# An antibody Fv against a DUF3168 domain-containing protein

Our target was a DUF3168 domain-containing protein: MANHIRQQIRERAGTVLTGLTTTGSNVFETRIYPLENTNLPALVIYTKNETSEPIVISTNRLMSRELELIVEVYVKQTSNFDDQVDKICKEVEVAISADTTLNSLAKDCFLQSTEIEYNTEGEQPLSYAVLTFLTNYYVQETAPDVAV

Our starting Fv, with heavy (HC) and light (LC) chains each numbered sequentially, was: VH: DVQLQESGPSLVKPSQTLSLTCSVTGDSVTAIAWSWIRKFPGNRLEYMGYVATDGNAHYNPSLKSRISITRDTSKNQYYLDLNSVTTEDTATYYCANRLLDYWGQGTLVTVSA VL: DIVLTQSPATLSVTPGNSVSLSCRASQSVESKLHWYQQKSHESPRLLIKYADTLQSGIPSRFSGSGSGTDFTLSINSVETEDFGMYFCQQDEERLPTFGGGTKLEIK

Every structure and binding effect here was predicted by computation, and none was measured.

## LC CDR1 and the heavy-chain loops

The first candidate was HC N56->H/HC L99->I/LC K32->W. HC N56 hydrogen-bonded to target T21, HC L99 rested against target T15 and T18, and LC K32 hydrogen-bonded to target N26 while lying against F28. Carrying these mutations, the binder was predicted to bind far worse than the start, which remained our template, the best design so far. It could not be placed reliably on the target, so no contact explained the loss.

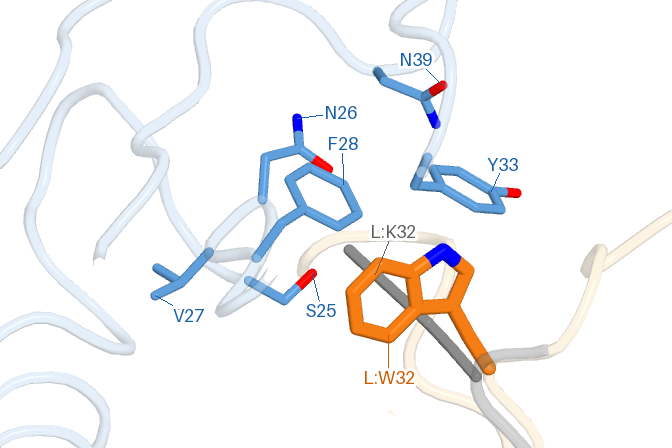
LC K32->W overlaid on the template's pose near target N26 and F28, with the old side chain gray, the new one orange and target residues blue. Here and below, any dashes link polar atoms that lie close in one sampled model; a bond that most other predictions lack is treated as absent in the text.

Next, HC N56->S/LC K32->E changed the same partners of target T21 and N26. The pair sharply reduced predicted affinity and left no dependable binding geometry. Replacing lysine's hydrogen-bond donor with an acid may have hurt, but we could not separate that from the serine.

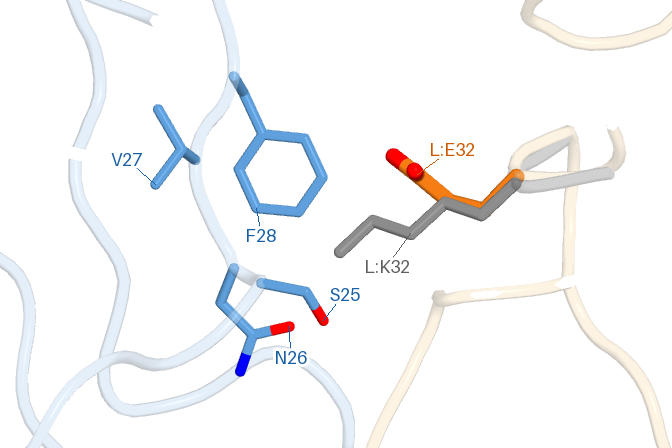
LC K32->E overlaid on the template's pose, beside target S25 through F28.

HC L99->R put a long, charged side chain in CDR3, where leucine had met target T15 and T18. The prediction flagged an affinity gain, and this became the template. Arginine kept both contacts, reached target G14, hydrogen-bonded to T18 and formed a salt bridge with E29. Its hydrocarbon stem probably stood in for leucine while its tip found polar partners. Elsewhere, new hydrogen bonds joined the HC G26 backbone to target N103, and LC E30 to target T38.

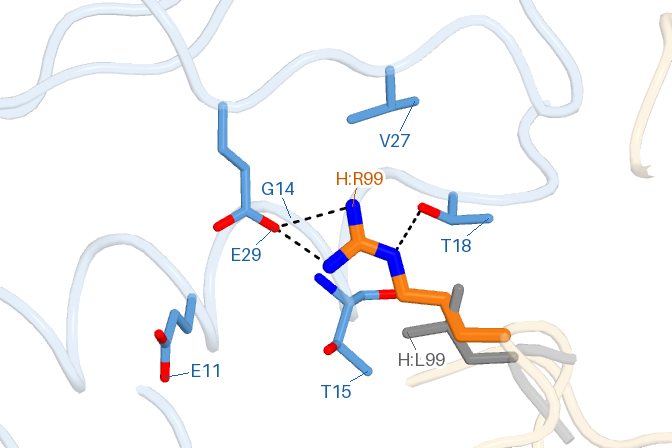
HC L99->R among target G14, T15, T18 and E29.

HC G26->S then altered that CDR1 glycine bonded to target N103. For this variant, we expected weaker binding than the template's. Serine only grazed N103, and LC E30 lost its bond to target T38, although LC K49 gained a salt bridge with target E11. Perhaps the loop depended on glycine's backbone freedom.

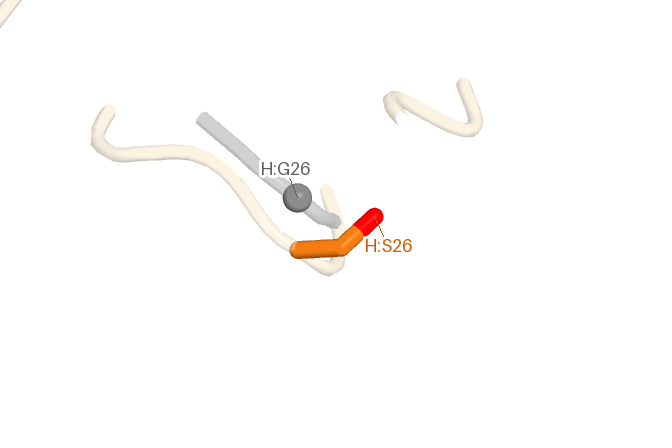
HC G26->S, with the old binder overlaid on the new pose and no target residue near enough to draw.

## The heavy chain around target T18 to T21

In HC H58->F/HC R98->I/HC R99->L, the outgoing histidine had brushed target T21, HC R98 had leaned on target T18, and HC R99 had held the salt bridge to target E29. Against the target, this form performed better in the model, and it became the template.

HC I98 packed against target T18, HC L99 returned to target T15 and T18, and HC F58 found no lasting contact. LC K32 also switched its hydrogen bond from target N26 to the S25 backbone. So the salt bridge was dispensable in this combination. Nonpolar side chains may have suited the threonine methyl groups, though no single mutation could take the credit.

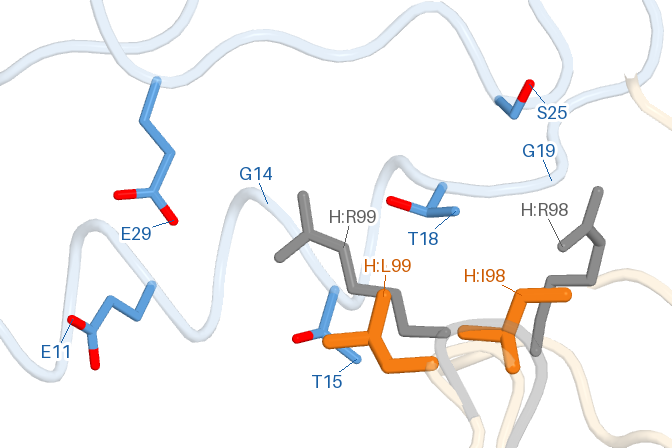
HC R98->I/HC R99->L near target T15, T18 and E29.

HC Y50->W enlarged a CDR2 residue that lay on target G19 and hydrogen-bonded to its backbone. Carrying tryptophan, the binder was predicted to bind worse than the template. Both interactions survived, and HC I98 now touched target G19 too, so the contacts did not explain the decline.

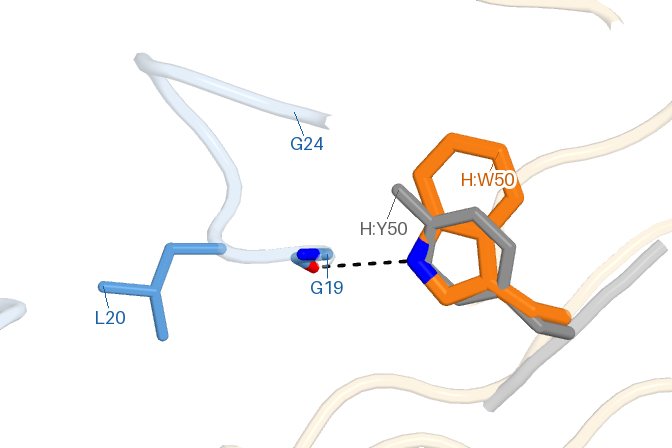
HC Y50->W beside target G19, L20 and G24.

HC A33->K/HC Y50->W/HC L99->Y enlarged three residues together: an alanine at the edge of target T18, the tyrosine on target G19, and the leucine on target T15 and T18. These substitutions greatly reduced computed affinity, and no convincing complex emerged. Crowding was a plausible cause, and the tryptophan had already been unfavorable alone.

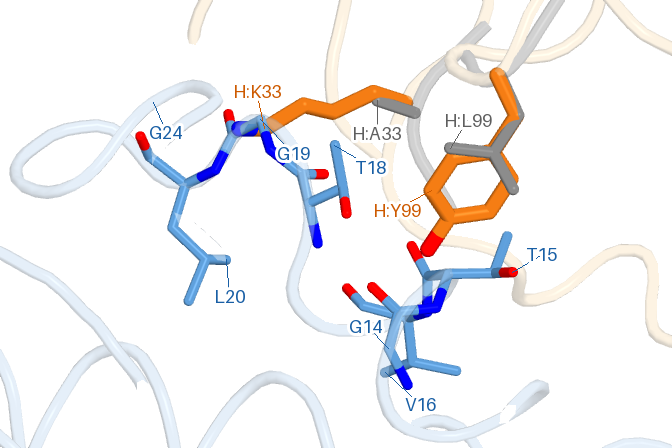
HC A33->K/HC L99->Y overlaid on the template's pose, near target T15, T18 and G19.

Then came HC G26->A/HC Y50->V/LC E93->D. The tyrosine held target G19, while the glycine and glutamate only skimmed target N103 and S25, respectively. Here the flag was for a large predicted affinity loss, with no trustworthy placement. Valine lacked tyrosine's reach and hydrogen-bonding group, which may have mattered, but its effect was not isolated.

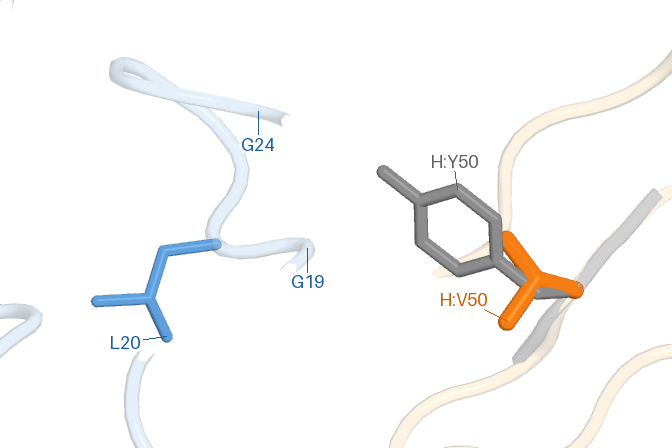
HC Y50->V overlaid on the template's pose, beside target G19, L20 and G24.

## HC CDR1 and the target helix

HC I32->F changed just the isoleucine nestled against T15 and V16 on a target helix. For this variant, we expected far weaker binding than the template's. The model could not settle on a complex. Being hydrophobic was apparently not enough, and a broad ring may not have fitted where a compact, branched chain had.

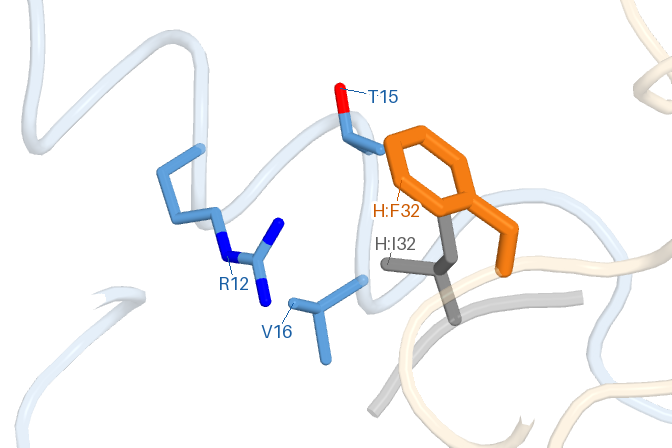
HC I32->F with target R12, T15 and V16.

HC I32->E put an acid in place of that same contact with target T15 and V16. Against the target, this form was predicted to perform far worse than the template, again without a reliable geometry. Although target R12 was nearby, burying a charge against valine and threonine probably cost more than any attraction repaid.

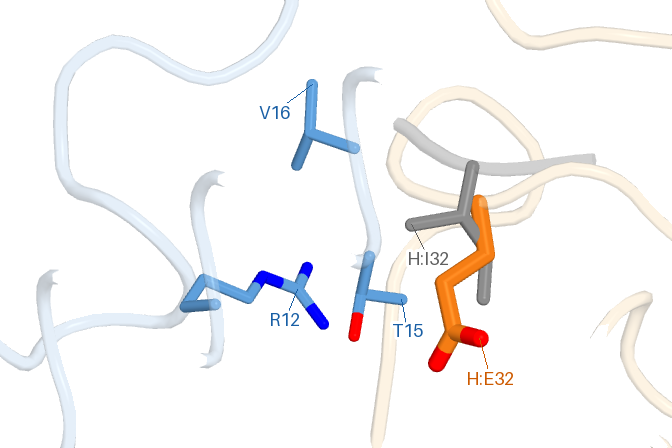
HC I32->E with target R12, T15 and V16.

HC D27->T/HC Y50->V/HC I98->H replaced the aspartate salt-bridged to target R12, along with the residues covering target G19 and T18. Carrying all three, the binder was modelled as binding far worse, and its position was uncertain. Losing the charge pair, the tyrosine or the aliphatic packing could each have contributed.

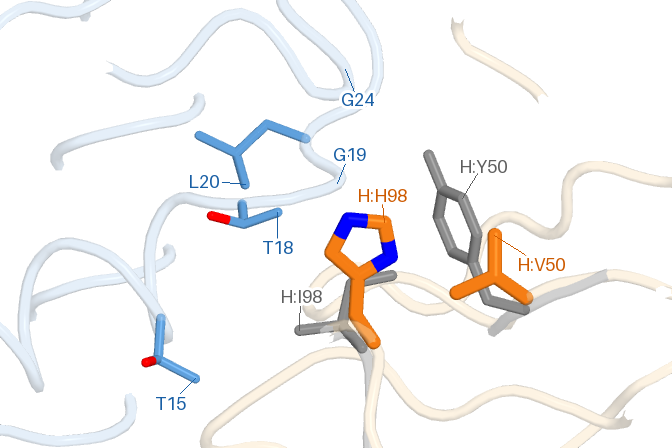
HC Y50->V/HC I98->H overlaid on the template's pose, near target T15, T18 and G19.

## The light chain around target S25 and Y33

Over on the light chain, we had LC E30->L/LC K32->R/LC E92->M. LC E30 sat near another acid, target E36. LC K32 bonded to the target S25 backbone and lay against F28, while LC E92 lightly touched target S25, N26, T38 and N39. The substitutions enhanced predicted affinity, and all three entered the template.

LC L30 now packed against target Y33, and LC R32 hydrogen-bonded to the backbones of target S25 and V27. LC M92 remained peripheral, but the backbones of LC E93 and R94 gained hydrogen bonds to target S25. Trading charge repulsion for packing on an aromatic ring seemed a likely benefit, though the mutations were only seen together.

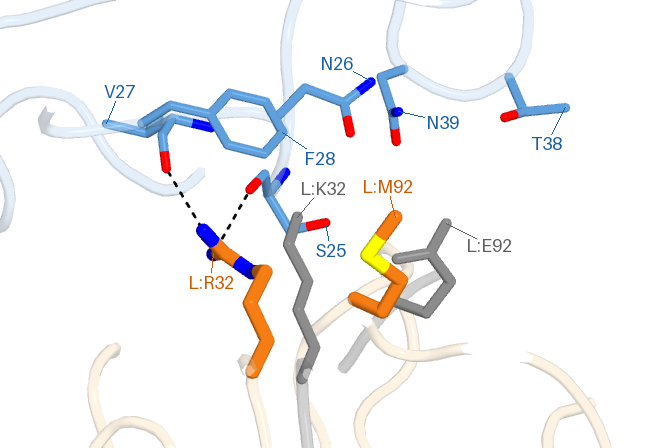
LC K32->R/LC E92->M near target S25, V27, F28 and N39.

## The heavy chain around target V16

HC T53->V/HC N56->S/LC S31->E changed three marginal contacts. The threonine had grazed target V16, L20 and A95, the asparagine target T21, and the serine target Y33. The prediction flagged essentially no change in affinity, so the template stayed. HC V53 settled against target A95, HC S56 remained marginal, and LC E31 had no persistent partner.

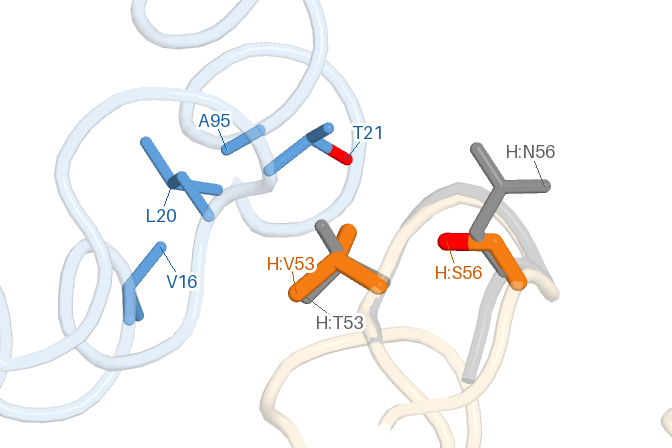
HC T53->V/HC N56->S with target V16, L20, T21 and A95.

HC T53->V also came alone, swapping a hydroxyl for a methyl at the fringe of target V16, L20 and A95. For this variant, we expected binding on par with the template's, and it was not kept. Valine again met target A95, suggesting that this added contact was worth little.

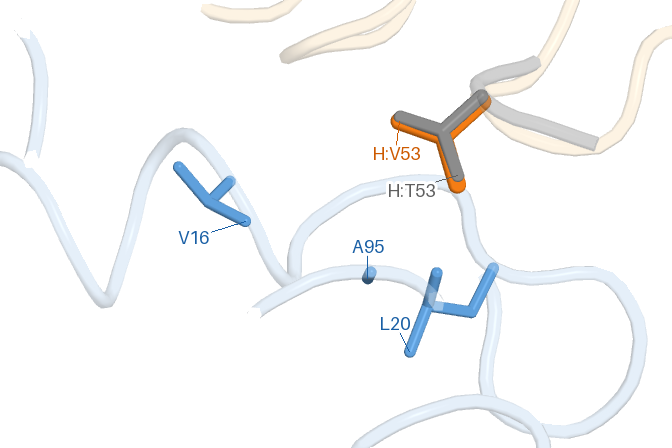
HC T53->V with target V16, L20 and A95.

HC I32->M/HC I98->T replaced the isoleucine on target T15 and V16 and the one on target T18. Against the target, this form performed far worse in the prediction. HC M32 kept target T15 but lost V16, HC T98 still met target T18, and HC Y50 lost its hydrogen bond to target G19. That fitted a need for isoleucine's shape at HC 32, although the more polar threonine could have shared the blame.

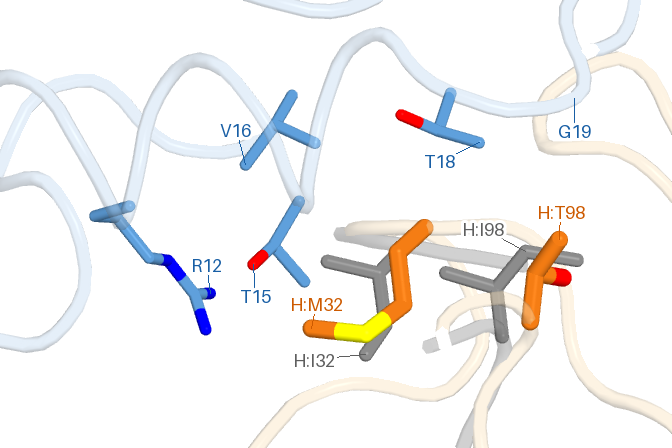
HC I32->M/HC I98->T near target T15, V16, T18 and G19.

## LC CDR1 and CDR3

In LC R32->K/LC L95->F, the arginine had bonded to the backbones of target S25 and V27, while the leucine had no stable target contact. Carrying this pair, the binder was predicted to bind better than the template, and both mutations were kept.

LC K32 retained only the bond to target S25, and LC F95 still had no regular partner on the target. Meanwhile, HC F58 came to rest on target T21 as HC D54 lost its hydrogen bond there. The new ring may have adjusted how the two antibody chains met, but the contacts alone did not explain the gain.

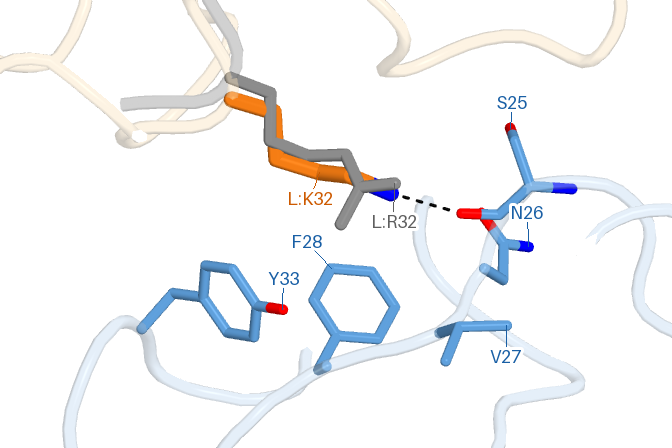
LC R32->K beside target S25, V27 and F28.

## The whole interface

That candidate was the best overall, with far stronger predicted binding than the start. Its net mutations were HC H58->F/HC R98->I/LC E30->L/LC E92->M/LC L95->F, and its interface was modelled with confidence.

Its sequence was: VH: DVQLQESGPSLVKPSQTLSLTCSVTGDSVTAIAWSWIRKFPGNRLEYMGYVATDGNAFYNPSLKSRISITRDTSKNQYYLDLNSVTTEDTATYYCANILLDYWGQGTLVTVSA VL: DIVLTQSPATLSVTPGNSVSLSCRASQSVLSKLHWYQQKSHESPRLLIKYADTLQSGIPSRFSGSGSGTDFTLSINSVETEDFGMYFCQQDMERFPTFGGGTKLEIK

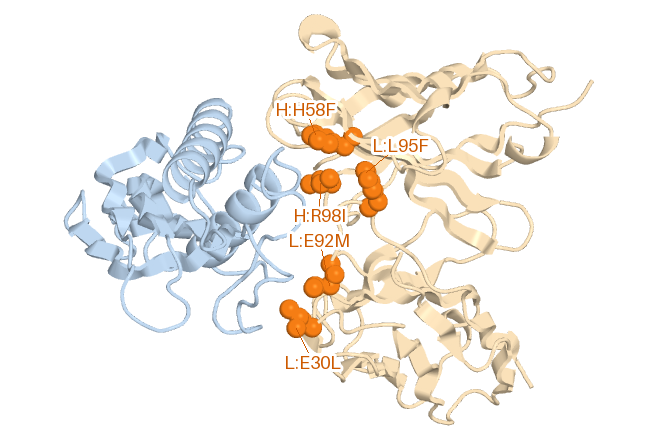
The final complex, with the target pale blue, the binder pale orange and side chains that differ from the start as orange spheres.

So what did this target want? The predictions most clearly favored isoleucine at HC 32, against target T15 and V16, and tyrosine at HC 50, on target G19. They favored designs with aliphatic residues at HC 98 and 99 around target T18, though arginine also served at HC 99. The best design added an aromatic HC 58 on target T21, and salt bridges from HC D27 to target R12 and LC K49 to target E11.

On the light chain, the favored combination had a nonpolar LC 30 against target Y33, lysine or arginine at LC 32, and the backbone of LC 91 to 94 hydrogen-bonding to target S25.

The predictions argued against a ring or an acid at HC 32, tryptophan at HC 50 and serine at HC 26. More tentatively, since these came only in combinations, they also disfavored methionine at HC 32, valine at HC 50 and giving up the positive charge at LC 32.